# Designing a minibinder against defense protein Hdd11

The target was defense protein Hdd11 from Tenthredinoidea.

Target sequence: MLRFFLLIASIVAAAQGFSAGAPPAVCEDMTPKHHVDPQAGPSPFKISIDKSTISPGDKVEITLEALDHATFKGFLVEGRQGNDIIGSFSVDPNDKEAQTIDCPKGEKNAVTHKNSEEKSKKILTWEAPADFSGIVVFKATFVKDGGTFWVGQTSSNLRVVKH

Starting binder: MTKEEFKERIIKELGAELFDEDDDYLSFLIYDEDNPNIEYYVSIKYNDEKEIATYLDIYKVDKLKSSKLLEKKEDQTAEEVIKELKELKNQ

Modelled complex:
């Protein structure tokens, strides 16, 4: 039995995807709609924040980061209180890697990739609503390629506290 | 019809916006004619050789509420897909 033809057949299914970014249709479950299951094991990608407590209206830096020489081609990031997608991101319109999208009930409340180029790190800026207090968790879906992705990786808790 | 012909017909006849394209994958945004808060995200895997959509998923996105899966079909012809999308757009 010749094994080389199996390698060729396997690779055909690993076509590119998500080159234009995530559509609003995936905002709630953060899952690429390509009929491929997410990876179940440990993610080679992480999401972290630079502060643990802020006031309403304040900003936090969010870092998306690949580990162990990995790269990701796509991402979707949201700040959440439970299932509510809150706050807003600011992304330079000329940024070549990232763009904001408008998930339901908000504007610029998620960030996704602009292209399918390989990325190892991205720093994002998020702003808490001026009339909000509570606990926020940042969630990220990372796409290594069209068939390989990790859904809903989480940051540490961010506490948004009024005076 | 070919994938390219299928894509062009959807754009032209539905006024759809191409959202993403890769290999045999296509996705589109179709805007509701009467309600600016409603749009449809349409996800299709199209087989050129068989001239069928292996799958068709339609999501309704309500900017004020949420998004939800409206329709999930398999193995439709290109003409069946176009007919369904026209019916969706016309209610």
């Amino acid at each position: 039995m010749l094994r080389f033809f199996l390698l060729i057949a396997s690779i055909v299914a690993a076509a590119q995807g998500f080159s234009a970014g995530a559509p609003p249709a995936v905002c709630e479950d953060m899952t690429p709609k390509h009929h491929v299951d997410p990876q179940a094991g440990p993610s080679p990608f992480k999401i972290s924040i630079d502060k643990s407590t802020i006031s309403p209206g304040d900003k936090v830096e969010i870092t998306l980061e690949a580990l162990d020489h990995a790269t990701f081609k796509g991402f979707l990031v949201e700040g959440r209180q439970g299932n509510d997608i809150i706050g807003s991101f600011s992304v330079d319109p000329n940024d070549k890697e990232a763009q904001t999208i408008d998930c339901p009930k908000g504007e610029k409340n998620a960030v996704t990739h602009k292209n399918s180029e390989e990325k190892s790190k991205k720093i994002l800026t998020w702003e808490a609503p001026a009339d909000f207090s509570g606990i926020v968790v940042f969630k990220a879906t990372f796409v290594k390629d069209g068939g390989t992705f990790w859904v809903g990786q989480t940051s540490s808790n961010l506490r948004v506290v009024k005076h | 019809m070919t994938k390219e012909e299928f894509k062009e017909r959807i754009i032209k006849e539905l006024g759809a916006e191409l959202f993403d394209e890769d290999d045999d994958y296509l996705s589109f945004l179709i805007y509701d004619e009467d309600n600016p808060n409603i749009e449809y995200y349409v996800s299709i895997k199209y087989n050129d050789e068989k001239e069928i959509a292996t799958y068709l998923d339609i999501y309704k996105v309500d900017k004020l509420k949420s998004s939800k899966l409206l329709e999930k079909k398999e193995d439709q012809t290109a003409e069946e897909v176009i007919k369904e999308l026209k019916e969706l757009k016309n209610q």

All structures and binding outcomes here were predicted from computer models of the complex, not measured.

## The fourth strand

Trial 1 changed binder tyrosine 55 to arginine and tyrosine 59 to leucine. Tyr55 had rested against target His35, and Tyr59 against target Ala25 and Lys33. Versus the starting design, the pair was predicted to bind far worse. The model could not place the variant reliably. Losing aromatic surface may have hurt, but neither edit could be blamed individually.

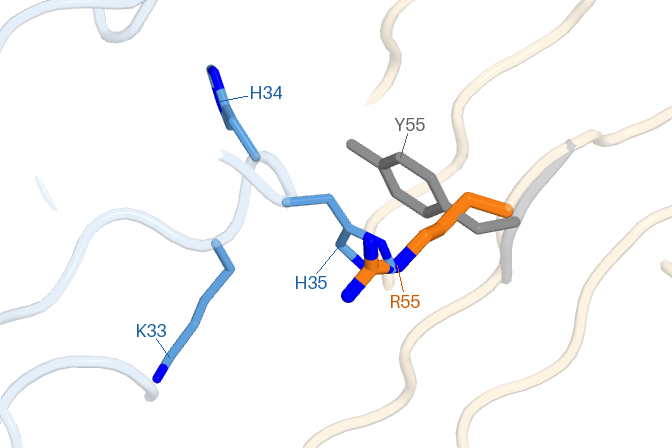
Tyrosine 55 to arginine, overlaid on the earlier pose, with the old side chain gray, the new one orange, and target Lys33, His34 and His35 blue. In every panel, a dashed line is a polar contact in that particular model; the discussion ignores those that don't recur across predictions.

Trial 2 changed aspartate 62 to phenylalanine, where the aspartate had only grazed target Pro104. The binder carrying this edit underperformed the parent sequence, meaning the best design so far, in predicted binding. Its placement was uncertain, leaving the loss unexplained.

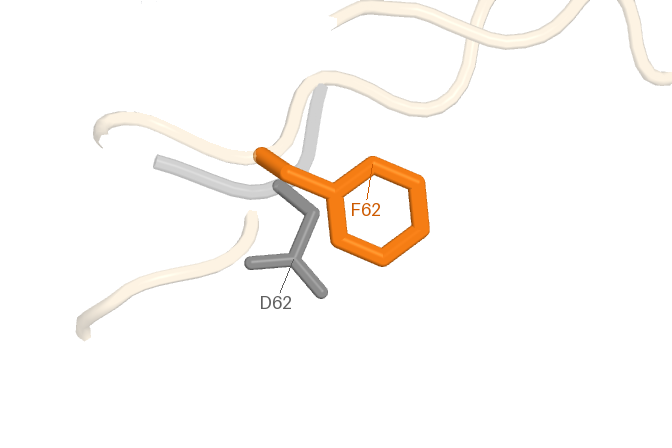
Aspartate 62 to phenylalanine, overlaid on the earlier pose, with no target residue near enough to draw.

Trial 3 changed tyrosine 55 to histidine, replacing the ring that lay against target His35. Introducing it gave far tighter predicted binding, and the edit was kept. His55 still touched His35. Elsewhere, binder Phe19 and Asp22 gained contacts with target Ala20 and Phe18, respectively, and binder Tyr25 gained a hydrogen bond to the target's Lys33 backbone, while binder Asp57 lost one to His35. The smaller ring probably let the whole binder settle more favorably.

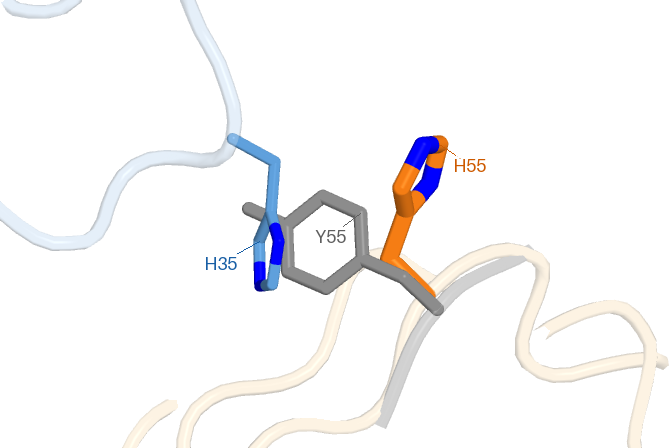
Tyrosine 55 to histidine beside target His35, with the old binder overlaid on the new pose.

## The first strand

Trial 4 changed phenylalanine 19 to isoleucine. The phenylalanine had lain along the target loop from Ala20 to Pro23. Versus the parent sequence, this variant was predicted to bind far worse. No dependable arrangement emerged, perhaps because a branched side chain could not follow the loop as a flat ring had.

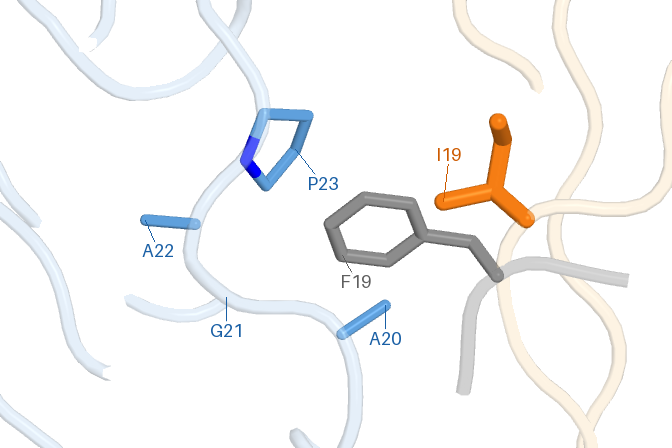
Phenylalanine 19 to isoleucine beside target Ala20 through Pro23.

Trial 5 changed phenylalanine 19 to histidine, against the same loop. The resulting binder outperformed the parent sequence in predicted binding and replaced it. His19 kept contact with target Ala20 and Pro23 and hydrogen-bonded to the Gly21 backbone, although binder Ser67 lost a backbone hydrogen bond to target Glu28. A flat but polar ring apparently suited the loop's exposed backbone.

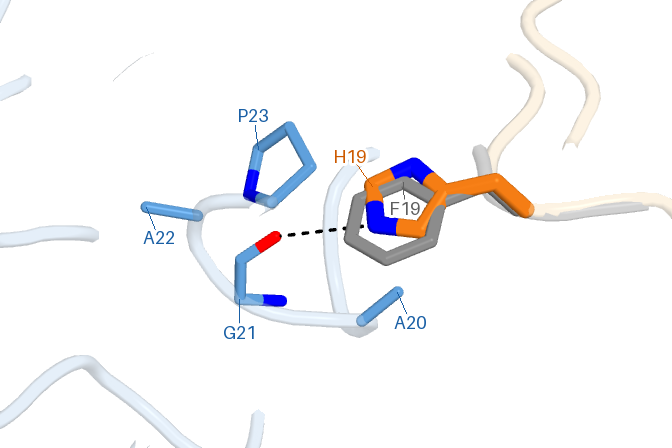
Phenylalanine 19 to histidine beside target Ala20 through Pro23.

Trial 6 changed aspartate 22 to glutamate, lengthening a side chain that had touched target Phe18. With this edit, predicted binding held about steady, and the parent sequence stayed. Glu22 made no lasting target contact, suggesting that the old one had contributed little.

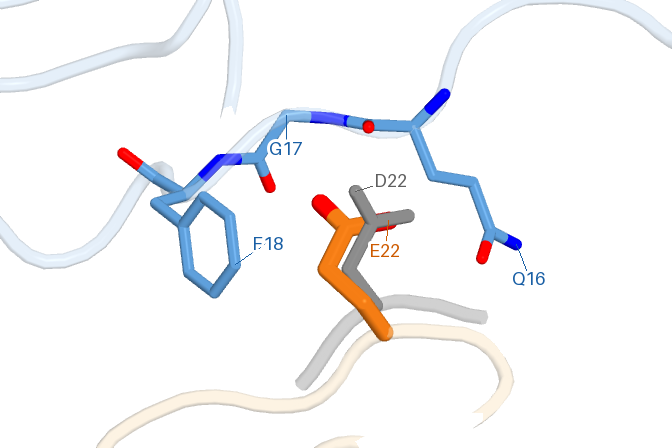
Aspartate 22 to glutamate near target Gln16, Gly17 and Phe18.

## The sheet facing target Lys33 to His35

Trial 7 changed serine 43 to glutamate. The serine had hydrogen-bonded to the target's Lys33 backbone and, through both its backbone and side chain, to His35. Compared with the parent sequence, predicted binding was far worse. Glu43 merely rested against Lys33. Binder Tyr25 lost its Lys33 hydrogen bond and His35 contact, and binder Tyr41 lost touch with Lys33, although binder Asp20 gained a hydrogen bond to target Ser19. The longer, charged side chain probably disrupted a closely fitted polar network.

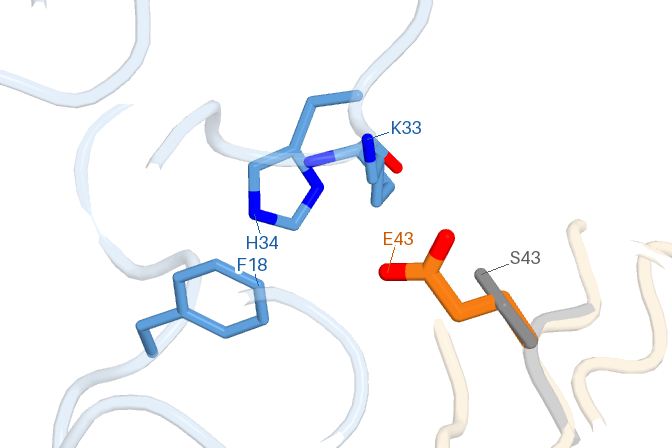
Serine 43 to glutamate near target Phe18, Lys33 and His34, with the old binder overlaid on the new pose.

Trial 8 changed tyrosine 25 to alanine and aspartate 57 to leucine. Tyr25 had touched target Phe18 and Lys33 through His35, hydrogen-bonding to the Lys33 backbone, while Asp57 had touched His35. This binder roughly matched the parent sequence in predicted binding and was not kept. Ala25 made no stable contact, and binder His19 lost touch with target Ala20. However, Leu57 reached both Lys33 and His35, and binder Tyr59 gained a hydrogen bond to Lys33. Gains and losses may have canceled.

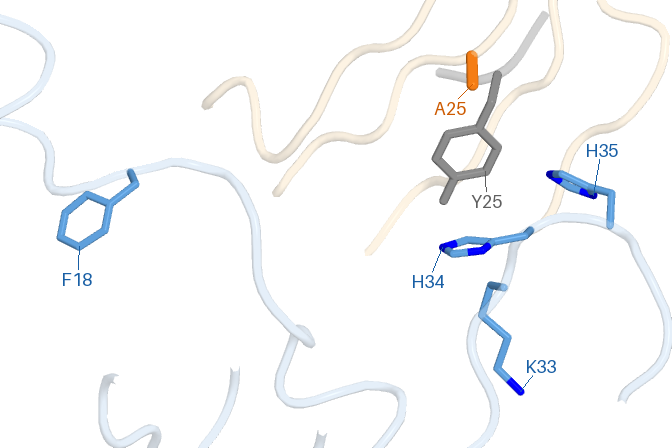
Tyrosine 25 to alanine near target Phe18 and Lys33 through His35.

Trial 9 changed only tyrosine 25 to serine, replacing the same ring beside target Phe18 and Lys33 through His35. Introducing it loosened predicted binding. Ser25 had no persistent target contact. This suggested that the ring mattered, and that Leu57 might have compensated for its absence in trial 8.

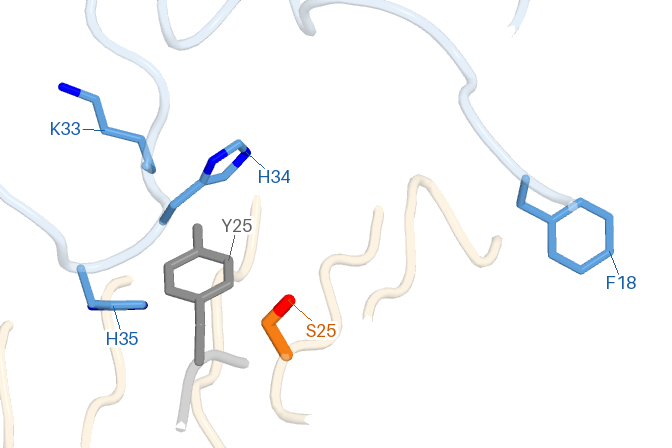
Tyrosine 25 to serine near target Phe18 and Lys33 through His35.

Trial 10 changed serine 43 to glutamine and aspartate 57 to histidine. Both old residues had contacted target His35, and the serine had also bonded to the Lys33 backbone. Versus the parent sequence, the pair was predicted to bind far worse. The complex could not be modeled reliably. Crowding at position 43 would have agreed with trial 7, but the edits were not separated.

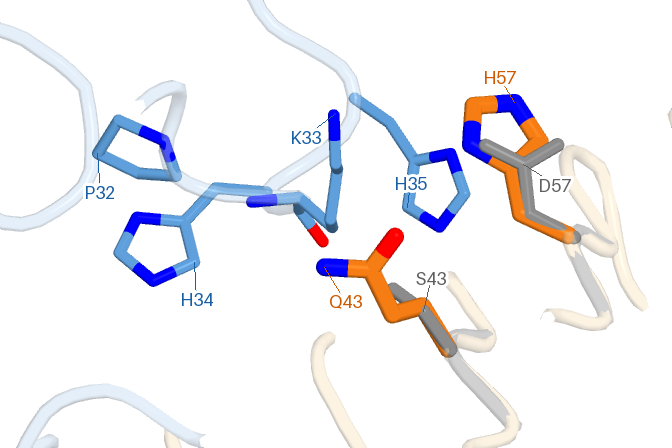
Serine 43 to glutamine and aspartate 57 to histidine, overlaid on the earlier pose near target Pro32 through His35.

Trial 11 changed isoleucine 44 to tyrosine, at a position that had just brushed target His35. The edited binder fell far below the parent sequence in predicted binding. Tyr44 found no steady partner on the target. Binder Ser43 lost its hydrogen bond to the target's Lys33 backbone and its own backbone bond to His35, and binder Tyr41 lost its Lys33 contact, though binder Tyr59 gained a hydrogen bond there. The bulky ring likely acted indirectly, by disturbing its strand.

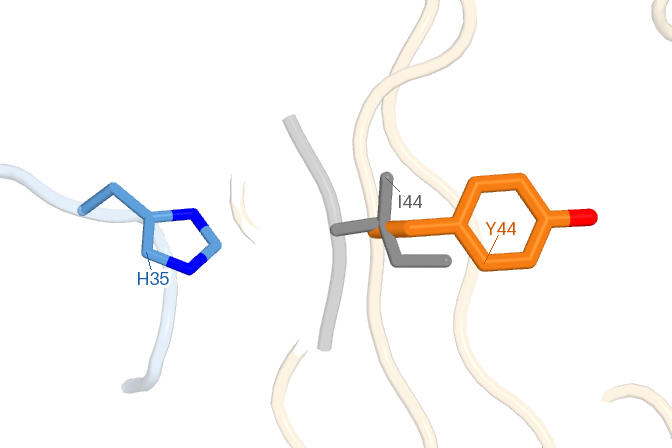
Isoleucine 44 to tyrosine near target His35.

Trial 12 changed tyrosine 41 to tryptophan. The tyrosine had lain against target Pro23, Ala25 and Lys33. With this edit, modeled binding became far looser. Trp41 traded Lys33 for Pro24, and binder Ser43 lost its backbone bond to target His35, while binder Tyr59 again bonded to Lys33. The larger ring may have shifted the sheet against the target.

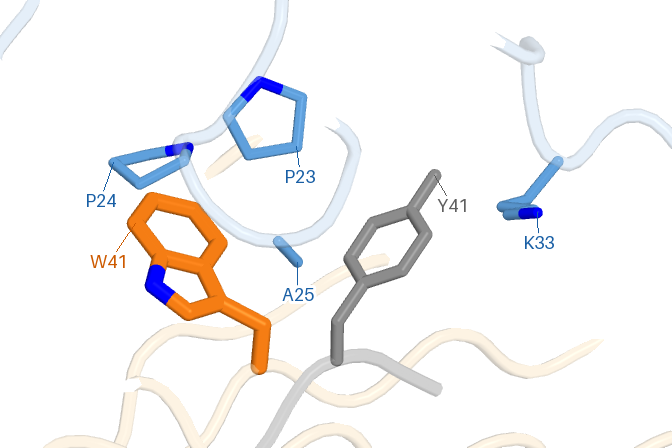
Tyrosine 41 to tryptophan among target Pro23, Pro24, Ala25 and Lys33.

## The edges of the interface

Trial 13 changed aspartate 62 to phenylalanine and lysine 65 to alanine. Both old residues had lightly touched target Pro104, and the lysine also Glu28 and Lys105. Against the parent sequence, predicted binding was far worse. The new residues made only glancing contacts, while binder Lys63 lost its backbone pairing with target Lys105 and binder Ser67 no longer rested on target Ala25. Together, the edits perhaps reshaped this turn.

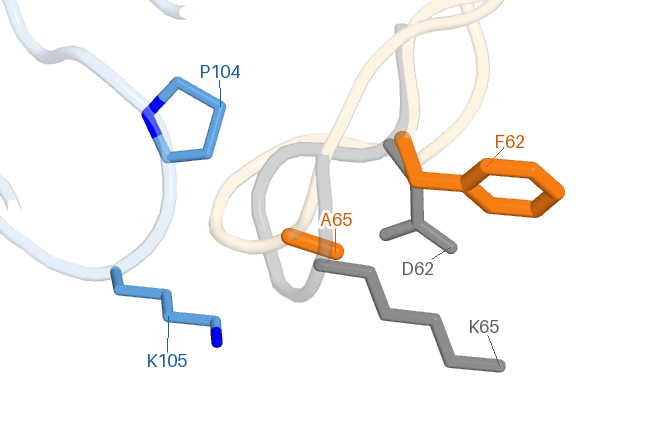
Lysine 65 to alanine and aspartate 62 to phenylalanine near target Pro104 and Lys105.

Trial 14 changed glutamate 21 to arginine and leucine 64 to methionine. Glu21 had skimmed target Gln16 through Phe18, and Leu64 had skimmed target Lys105. The binder carrying both underperformed the parent sequence in computed binding. Arg21 held no lasting contact, and Met64 still grazed Lys105. These small differences did not explain the loss.

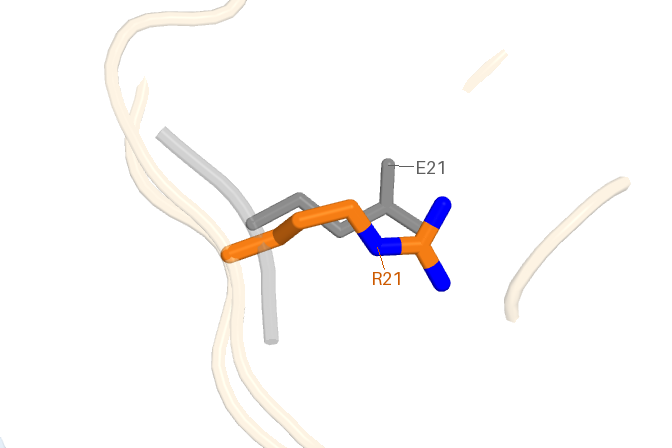
Glutamate 21 to arginine, with no target residue near enough to draw.

## The first strand and the helices

Trial 15 changed aspartate 20 to glutamate and leucine 88 to valine. Asp20 had touched target Phe18 and hydrogen-bonded to the backbones of Phe18 and Ser19, whereas Leu88, in the binder's second helix, had no regular target contact. Introducing the pair tightened predicted binding, and both edits were kept. Glu20 hydrogen-bonded to target Ser19 and His34, and binder His19 and Glu21 gained backbone pairings with target Ala20 and Phe18, respectively. Val88 stayed out of contact. Glutamate's longer reach was the likelier cause, although it was never tested alone.

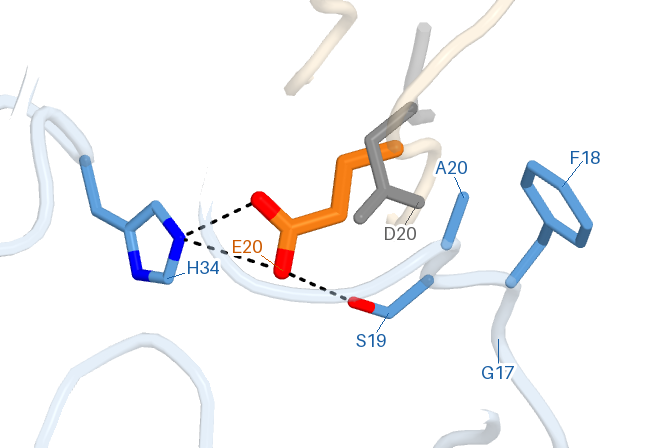
Aspartate 20 to glutamate near target Gly17 through Ala20 and His34.

Trial 16 changed histidine 19 to leucine. The histidine had touched target Ala20 and Pro23 and bonded to the Ala20 and Gly21 backbones. Versus the parent sequence, this variant was predicted to bind worse. Leu19 kept the Ala20 backbone pairing and Pro23 contact, but lost the packing against Ala20 and the Gly21 hydrogen bond, again suggesting a preference for a polar ring.

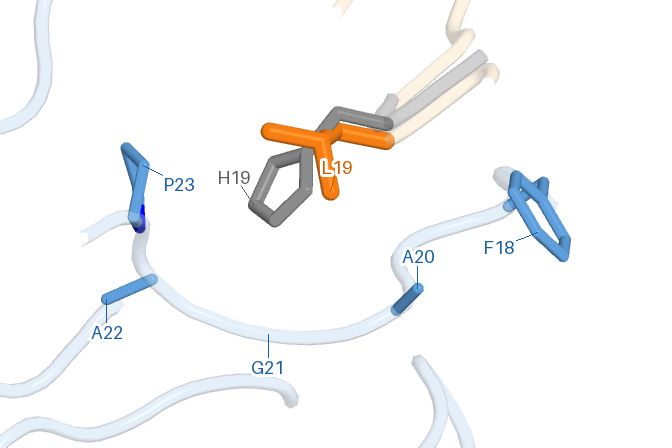
Histidine 19 to leucine near target Phe18 and Ala20 through Pro23.

Trial 17 changed leucine 18 to lysine, where the leucine had leaned on target Phe18. This binder greatly underperformed the parent sequence in predicted binding. Lys18 made no stable contact, and neighboring His19 lost its interactions with target Ala20 and Gly21. Replacing a hydrophobic contact with a charge probably unseated this part of the strand.

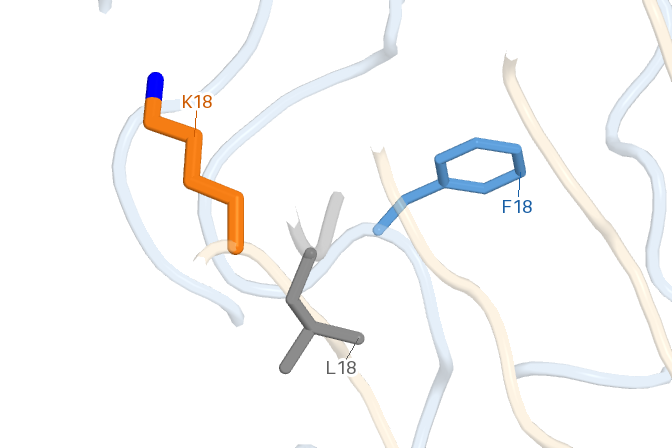
Leucine 18 to lysine beside target Phe18.

Trial 18 changed leucine 14 to isoleucine, at a first-helix position without sustained target contact. With this edit, predicted binding stayed about level, and the parent sequence was retained. Ile14 also stayed off the interface, where such a conservative swap presumably mattered little.

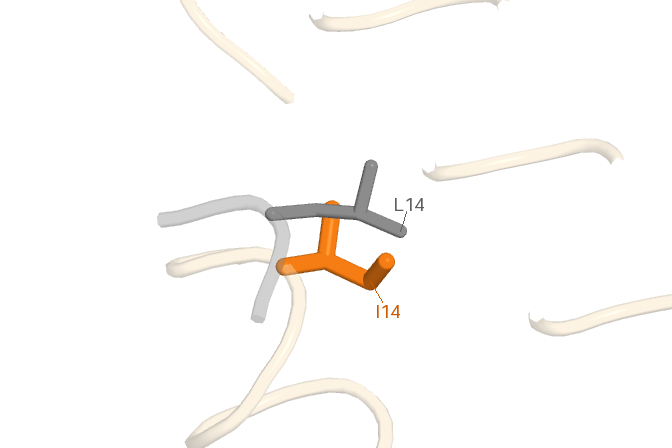
Leucine 14 to isoleucine, with no target residue near enough to draw.

## The whole interface

The best design came from trial 15 and was predicted to bind far better than the start, with a confidently modeled interface. It carried tyrosine 55 to histidine, phenylalanine 19 to histidine, aspartate 20 to glutamate and leucine 88 to valine.

Final binder: MTKEEFKERIIKELGAELHEEDDDYLSFLIYDEDNPNIEYYVSIKYNDEKEIATHLDIYKVDKLKSSKLLEKKEDQTAEEVIKELKEVKNQ

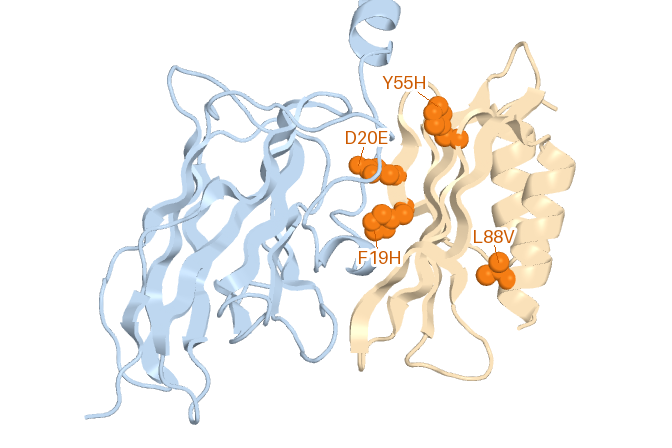
The final complex, with the target pale blue, the binder pale orange and side chains differing from the start as orange spheres.

Along the target loop from Phe18 to Pro23, the predictions favored a backbone-paired binder strand with a hydrophobic residue at 18, a hydrogen-bonding ring at 19 and probably glutamate at 20. Facing target Lys33 to His35, they favored a small, polar serine at binder position 43, a compact histidine at 55, and tyrosines at 25 and 41. Binder Tyr59, Val61 and Ser67 met target Ala25, and binder Lys63 paired with the target's Lys105 backbone, though none was tested alone. The predictions argued against a charge at 18, aliphatic side chains at 19, and added bulk at 41, 43, 44 or 62.